# Changing a minibinder against a PemK/MazF family toxin

The target is a type II toxin-antitoxin system PemK/MazF family toxin from Actinomycetes.

Target sequence: MTVTVKRGEIWRACVPYNEDPANGKERFVVVLGASPQGREEDEVVLVAPITSFGDGGRCRNGDVPILNWRNVTGLNKASWIRARRVWGANPNALVGSSPAGSVETGTMDQVLATIAEFF

Starting binder sequence: MLDKKKAKKLLQKLNKKIEKYMKVAEESKDPDDNDELRELLEEDPFFSEDSFFDSDGVNDLLTVILIAYTIGERFGLDPSGVERSYDELRRR

A model of the two together, with the target as the first chain:
């Protein structure tokens, strides 16, 4: 059963390790958009990972703060969208039947503007 | 902030880049040997620092196509060029 996703939705997703893609870590991602329409097995969702930097990470060029994080179910720390870490995820990597929350449209527009700055 | 005028310019730029990347990818005899494509992609600052798709140029190309499509949808721009590139890439 294919899950329908919308721009700005926050989902838990299994994110593969770079060195070991058969394994991964579950983390929050935000949906930026979906692939053009096509065959169902070819569908991908453009997502970006969400990070809290709690374990020694740091804000990098291209990280966009989620200013309303306190209102987002499932986010318990100040969190950022890693706009330079976007990728096309298989919809089956998304956990559950509904999103954990959503990001404000203004923040999502800032993500696109940030991406644009790098091209 | 990105507005429709800037988004249209960016989409035109991205479509030209995608067309160039697709040509290089198509000319590769070995899909796993995409050093030329990777070097071309890394000319953009987006990929030049700590590449997210470690050395896999085809996945980076898919990412650029998805970015272009997302921008086009956000601002109501013509998607036909991006859609053709997407269909062509996914046939591989």
């Amino acid at each position: 059963m294919t899950v329908t996703v919308k721009r700005g939705e926050i989902w838990r997703a299994c994110v593969p390790y770079n060195e070991d893609p058969a394994n991964g870590k579950e983390r929050f991602v935000v949906v930026l958009g979906a692939s053009p329409q096509g065959r169902e097995e070819d569908e991908v969702v453009l997502v970006a990972p969400i990070t809290s930097f709690g374990d020694g990470g740091r804000c990098r060029n291209g990280d966009v703060p989620i200013l309303n994080w306190r209102n987002v179910t499932g986010l318990n720390k100040a969190s950022w969208i890693r706009a330079r870490r976007v990728w096309g995820a298989n919809p089956n990597a998304l956990v559950g039947s509904s999103p954990a929350g959503s990001v404000e449209t203004g923040t999502m527009d800032q993500v696109l503007a940030t991406i644009a700055e790098f091209f | 902030m990105l507005d429709k005028k800037k988004a249209k310019k960016l989409l035109q730029k991205l479509n030209k880049k995608i067309e160039k990347y697709m040509k290089v990818a198509e000319e590769s005899k070995d899909p796993d040997d995409n050093d030329e494509l990777r070097e071309l992609l890394e000319e953009d600052p987006f990929f030049s620092e700590d590449s997210f798709f470690d050395s896999d140029g085809v996945n980076d190309l898919l990412t650029v196509i998805l970015i272009a499509y997302t921008i086009g949808e956000r601002f109501g721009l013509d998607p036909s060029g991006v859609e053709r590139s997407y269909d062509e890439l996914r046939r591989r």

All structures and shifts in binding described here come from computation, not experiment.

## 1. F52N, R74H and Y86F

Together, F52N, R74H and Y86F left predicted binding about level with the starting design, which remained the current lead. Binder loop residue 52 lost the target's W87. In helix 3, H74 traded a salt bridge with target D109 for hydrogen bonds to D109 and R7. In helix 4, F86 still lay against target S35 and P36 but lost tyrosine's hydrogen bonds. Gains and losses may have cancelled.

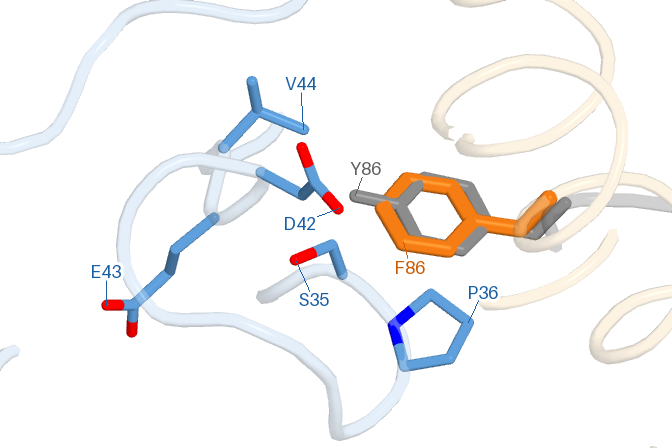
Y86F near target S35, P36, D42, E43 and V44, with the old side chain gray, the new one orange and target residues blue. In every panel, a dashed line is a polar contact in that particular model; the text counts only contacts that most of the models share.

## 2. L2M

The L2M candidate ranked alongside the current lead and was not adopted. Near the binder's N-terminus, leucine had touched target L112, A113 and A116. Methionine kept L112 and A116, suggesting that either nonpolar side chain could cover this patch.

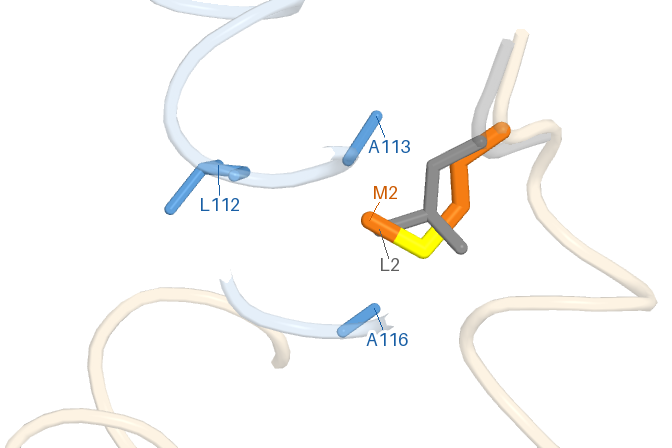
L2M beside target L112, A113 and A116.

## 3. L66P

With L66P, the binder was far less likely to bind, by the model. Leucine had reached from helix 3 to target S35, V44 and L46, whereas the proline candidate could not be placed reliably on the target. Proline lacks the backbone NH that a helix needs, so it probably disturbed the helix as well as removing hydrophobic contact.

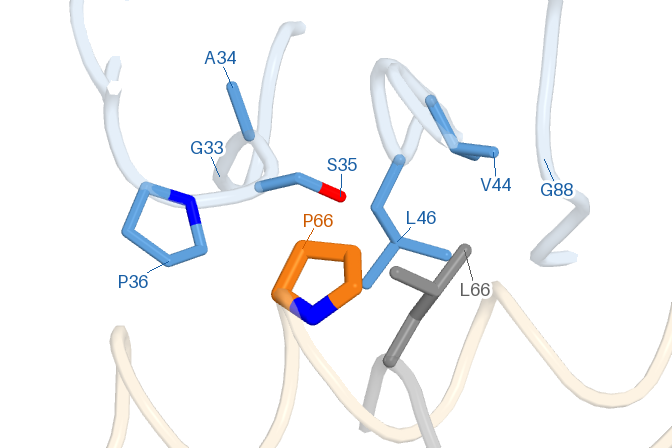
L66P with target S35, P36, V44, L46 and nearby residues.

## 4. F52E

F52E made no clear difference to the ranking, and the current lead stayed. The binder's phenylalanine had rested on target R85 and W87; glutamate instead made a backbone hydrogen bond to R85. As in the first candidate, the ring seemed dispensable.

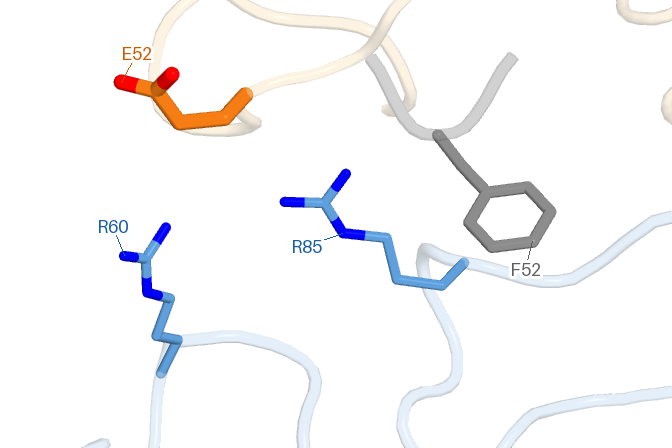
F52E near target R60 and R85, with the old binder laid onto the new pose.

## 5. T70L

T70L gave a poorer predicted binder. Threonine in helix 3 had touched target L32, and leucine reached L112 too. However, binder K13 and P45 lost their hydrogen bonds to target F119 and R84, respectively. The larger side chain may have shifted the binder enough to outweigh the added contact.

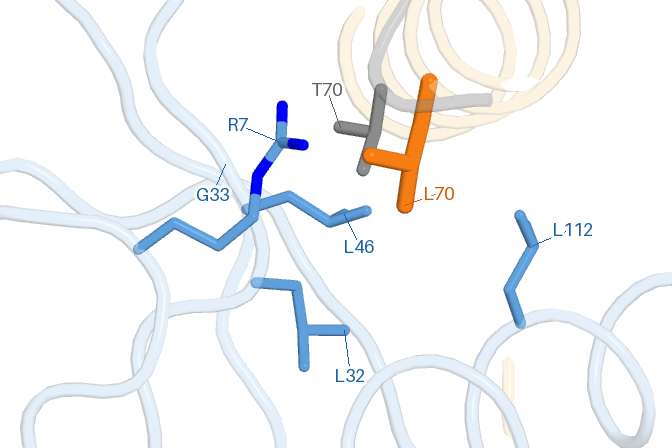
T70L among target R7, L32, G33, L46 and L112.

## 6. F47Y, V64L and I67M

The combination of F47Y, V64L and I67M was inferior by the score. Binder loop residue 47 let go of target F119, while L64 in helix 3 picked it up. M67 kept isoleucine's contacts with target V86, I115 and F119 and added L46. Binder F46 also lost its backbone hydrogen bond to target F118. Repacking around F119 may have cost more than it gained, though no single change could be blamed.

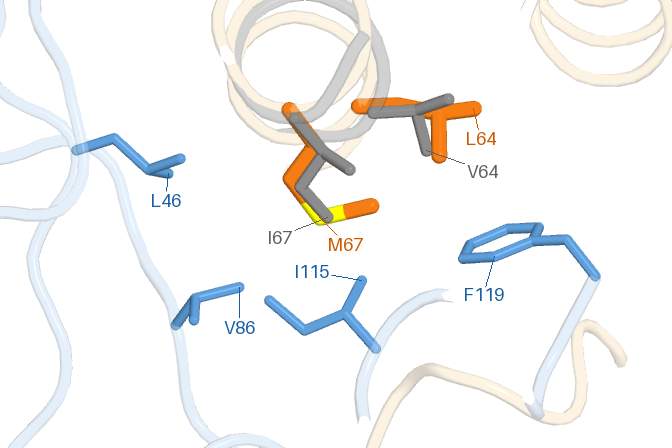
I67M and V64L with target L46, V86, I115 and F119.

## 7. T70D

T70D was expected to hurt binding severely. Threonine had sat against target L32, but with aspartate the model found no convincing arrangement of the complex. A likely reason is the cost of taking a charged carboxylate out of water and pressing it against a nonpolar surface.

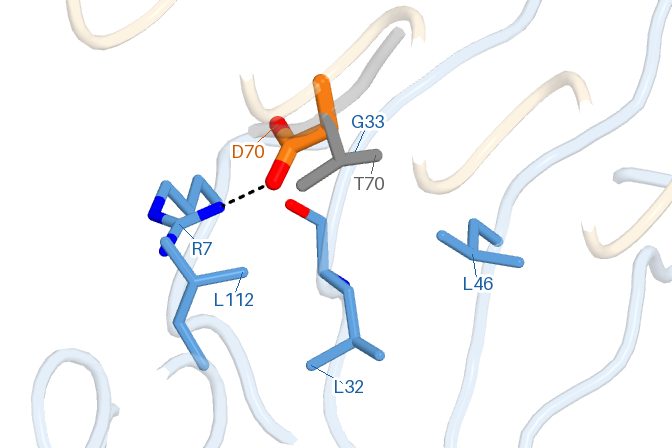
T70D among target R7, L32, G33, L46 and L112.

## 8. L10A

L10A produced a better predicted binder and became the current lead. Leucine in helix 1 had packed against target A116, which alanine only grazed. Binder K13 exchanged its hydrogen bond to target F119 for packing, K17 joined it there, and E49 reached target R84, although binder D44 and P45 lost some packing. Removing bulk may have let the binder settle more comfortably.

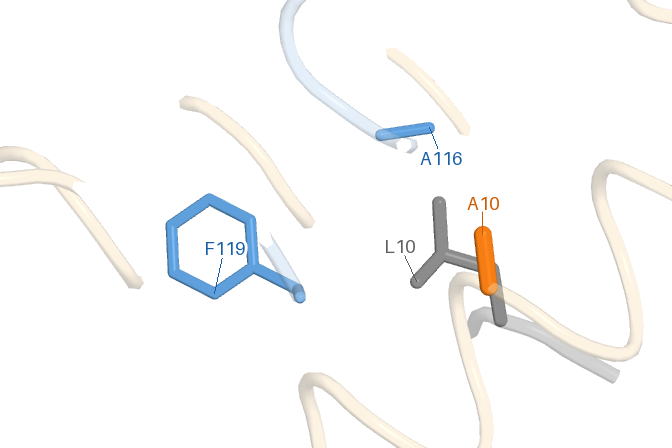
L10A near target A116 and F119.

## 9. T70A, R74F and F75Y

Adding T70A, R74F and F75Y to the new lead lowered its rank. Binder A70 only brushed target L32 and L112, where threonine had packed. F74 spread onto target T105 and M108 but gave up the salt bridge to D109, while binder Y75 gained a hydrogen bond to that aspartate. The new contacts apparently did not make up for the losses.

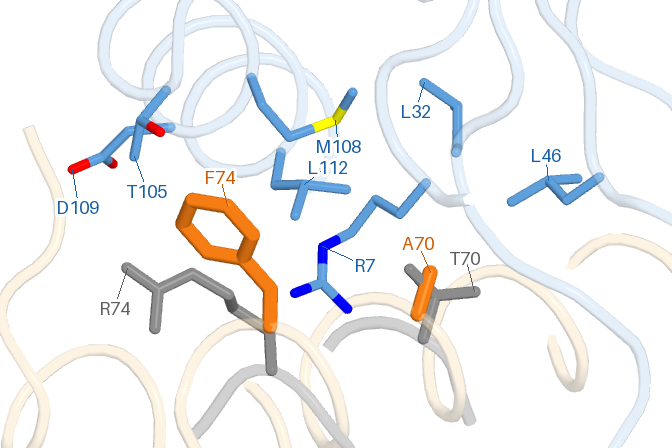
R74F and T70A with target R7, L32, L46, T105, M108, D109 and L112.

## 10. R74F

On its own, R74F ranked far below the current lead. Phenylalanine touched the same target residues as arginine, R7, D109 and L112, and removed the positive charge close to R7. But the D109 salt bridge disappeared, as did the backbone hydrogen bonds from binder P45 and F46 to target R84. A polar partner for D109 seemed worth more than relief from repulsion.

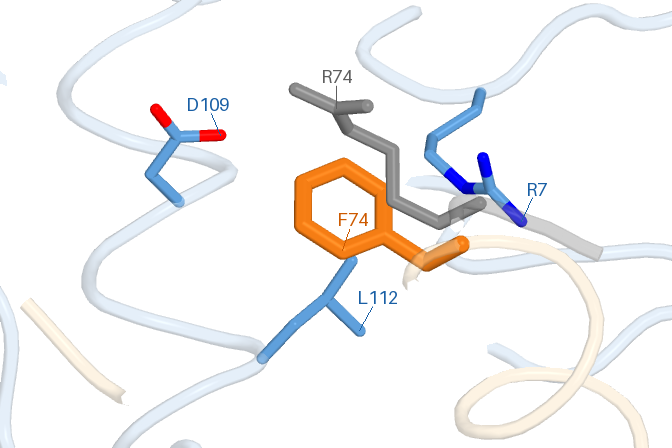
R74F beside target R7, D109 and L112.

## 11. F53Y, R74L and Y86Q

A candidate carrying F53Y, R74L and Y86Q was much less likely to bind, by the model. Binder loop residue Y53 gained contact with target W87 and a hydrogen bond to the V86 backbone. However, binder L74 retained only target R7, and Q86 scarcely reached target S35 and P36, which tyrosine had covered. Either loss could have contributed.

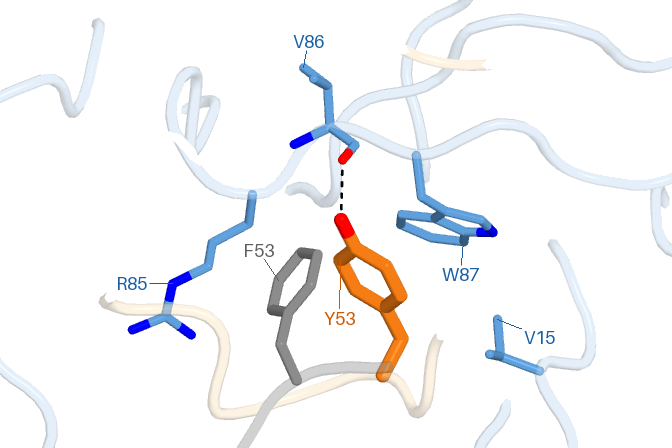
F53Y near target V15, R85, V86 and W87, with the old binder laid onto the new pose.

## 12. F46I

F46I made a far poorer predicted binder. From its loop, the phenylalanine had contacted target A83, R84, V86, I115, F118 and F119, with a backbone hydrogen bond to R84. Isoleucine kept only F119. Hydrophobicity alone was evidently not enough: the site probably needed the reach and flat shape of the ring.

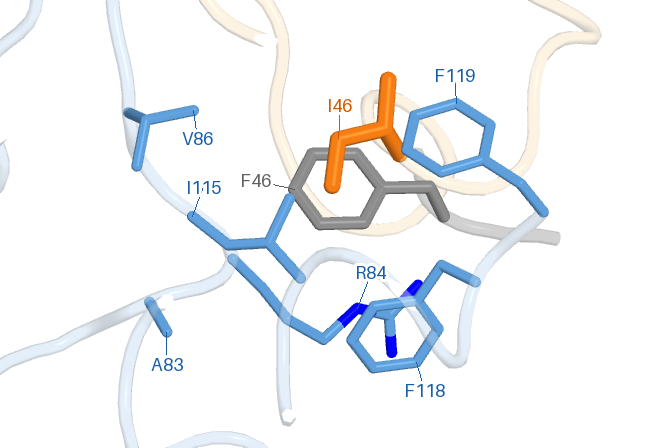
F46I among target A83, R84, V86, I115, F118 and F119.

## 13. R74P

R74P was markedly inferior by the score. Proline lost arginine's contacts with target D109 and L112 and hardly met R7, while binder L66 came away from target S35. Besides leaving D109 without this partner, proline may have distorted helix 3.

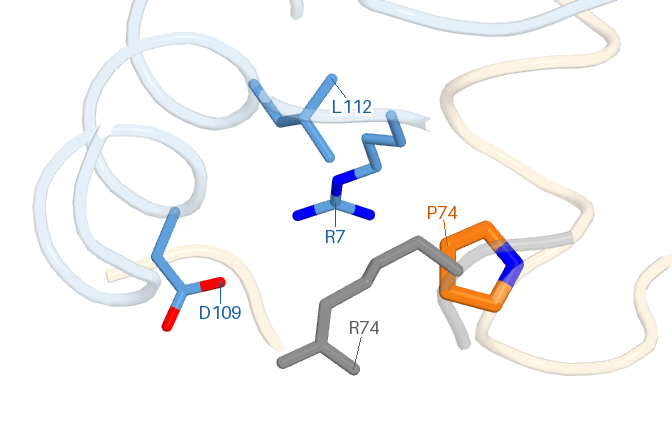
R74P beside target R7, D109 and L112.

## 14. T70A

Taken alone, T70A ranked about even with the current lead, which was retained. Alanine made only faint contact with target L32, L46 and L112, so threonine's packing seemed to contribute little. Since leucine and aspartate had both ranked lower, binder position 70 appeared to suit a small, uncharged residue.

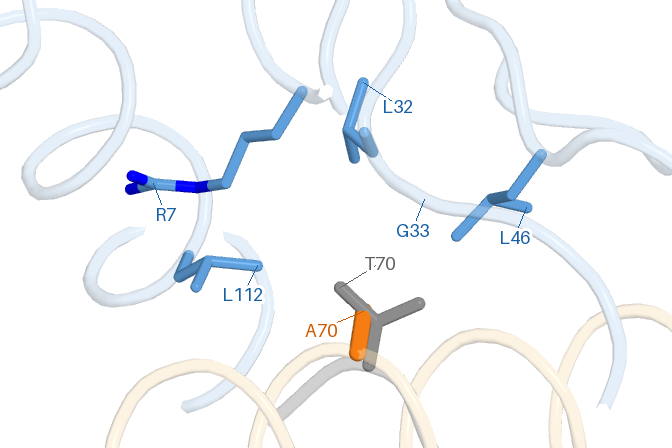
T70A among target R7, L32, G33, L46 and L112.

## 15. E49K

The charge reversal E49K was expected to hurt greatly. The binder's loop glutamate had formed a salt bridge with target R84. Lysine found no lasting partner, and binder P45 lost its backbone hydrogen bond to the same arginine. A positive charge was probably unwelcome beside this basic part of the target.

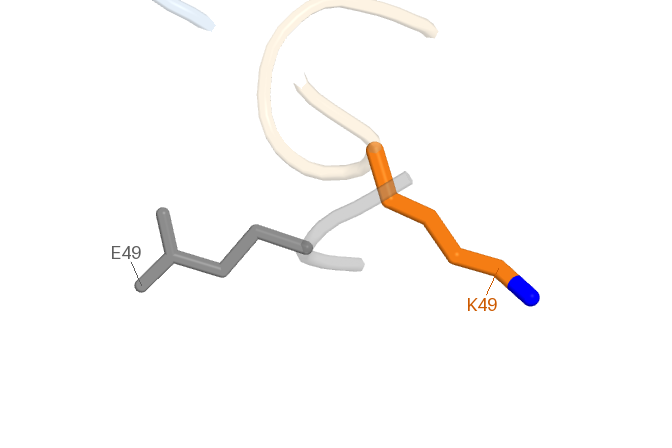
E49K with the old binder laid onto the new pose and no target residue near enough to draw.

## 16. R90D

R90D ranked below the current lead. Arginine in helix 4 had only skimmed target E41, D42 and V44, and aspartate made no consistent contact. Such light contacts explained little, but putting a negative charge in place of a positive one near an acidic loop plausibly turned attraction into repulsion.

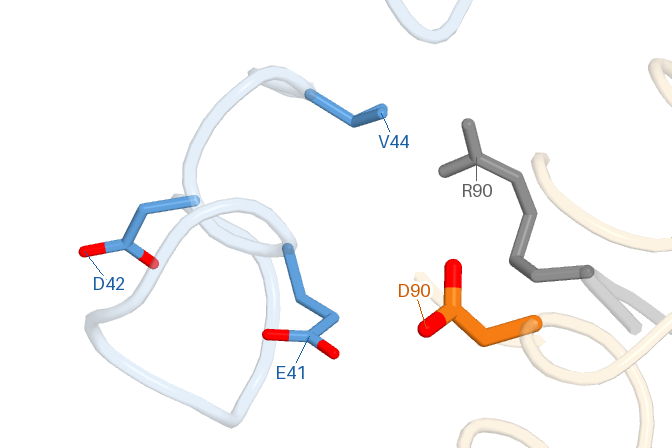
R90D near target E41, D42 and V44.

## 17. K13M

With K13M, the candidate was less likely to bind, by the model. Lysine and methionine both lay against target F119 from helix 1, and binder F52 even gained contacts with target P49 and W87. The contacts did not account for the decline.

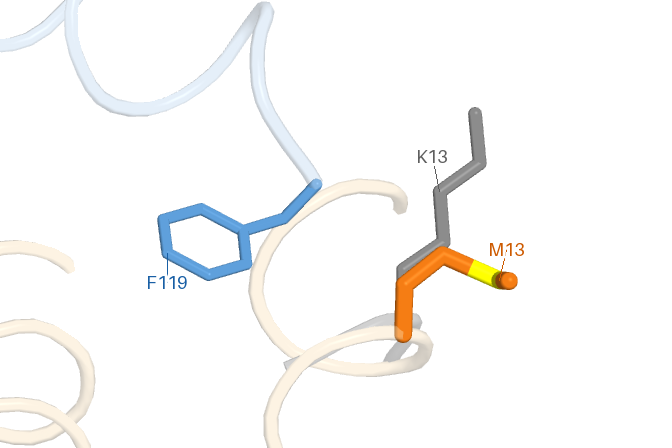
K13M beside target F119.

## 18. L2K, D44M and R74W

The changes L2K, D44M and R74W yielded a poorer predicted binder. Binder K2 left the target's L112, A113 and A116, while loop residue M44 made firmer contact with target F119. W74 reached target T105 and M108 and replaced the D109 salt bridge with a hydrogen bond. Binder P45 and F46 again lost their hydrogen bonds to target R84, but the individual changes' effects could not be separated.

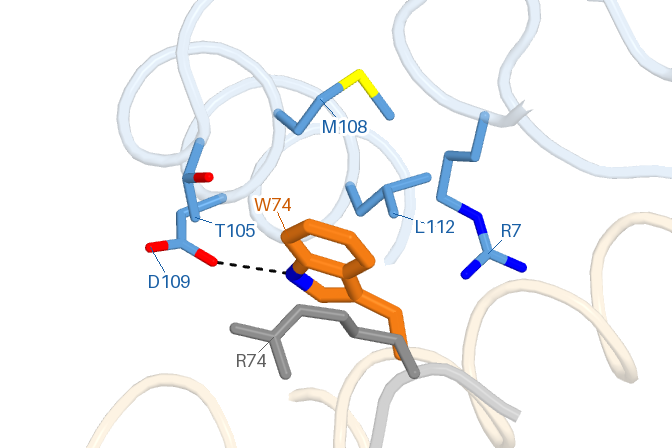
R74W with target R7, T105, M108, D109 and L112.

## 19. M1S, L14I and F52Q

Combined, M1S, L14I and F52Q were superior by the score and became the current lead. Binder S1 brushed target A113, where methionine had held no stable contact. I14 in helix 1 stayed against target F119, as leucine had. Binder Q52 lost a backbone hydrogen bond to target N18, and binder Y86 gained packing with target D42. These small shifts did not clearly explain the gain or tie it to one change.

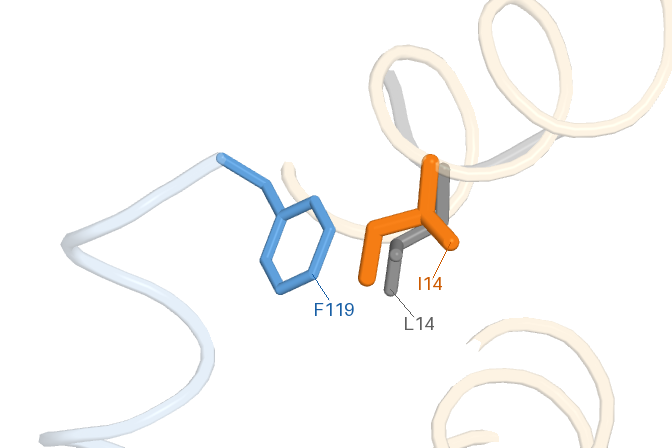
L14I beside target F119.

## What the predictions favor

The best design carried M1S, L10A, L14I and F52Q. It ranked above the starting design, and its interface was modelled with confidence.

Final binder sequence: SLDKKKAKKALQKINKKIEKYMKVAEESKDPDDNDELRELLEEDPFFSEDSQFDSDGVNDLLTVILIAYTIGERFGLDPSGVERSYDELRRR

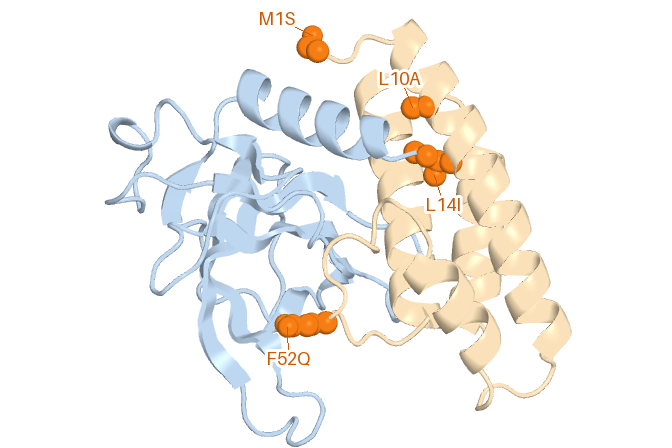
The whole final complex, with the target pale blue, the binder pale orange and side chains that differ from the start as orange spheres.

The predictions favor a hydrophobic center: an aromatic ring at binder position 46 against target V86, I115, F118 and F119, and binder L66 against target V44 and L46. In the final model, binder I67, K13, I14 and K17 also gathered around target F119, and binder Y86 covered target S35 and P36. Small side chains suited binder positions 10 and 70, the latter uncharged, while position 52 accepted polar residues.

Around that center, the predictions favor complementary charges: binder E49 for target R84, binder R90 near target D42, and binder R74 for target D109, though histidine was tolerated there in one combination. They also favor keeping lysine at binder position 13. They argue against proline in helix 3, bulk or negative charge at binder position 70, nonpolar replacements at 74, and charge reversals at 49 or 90.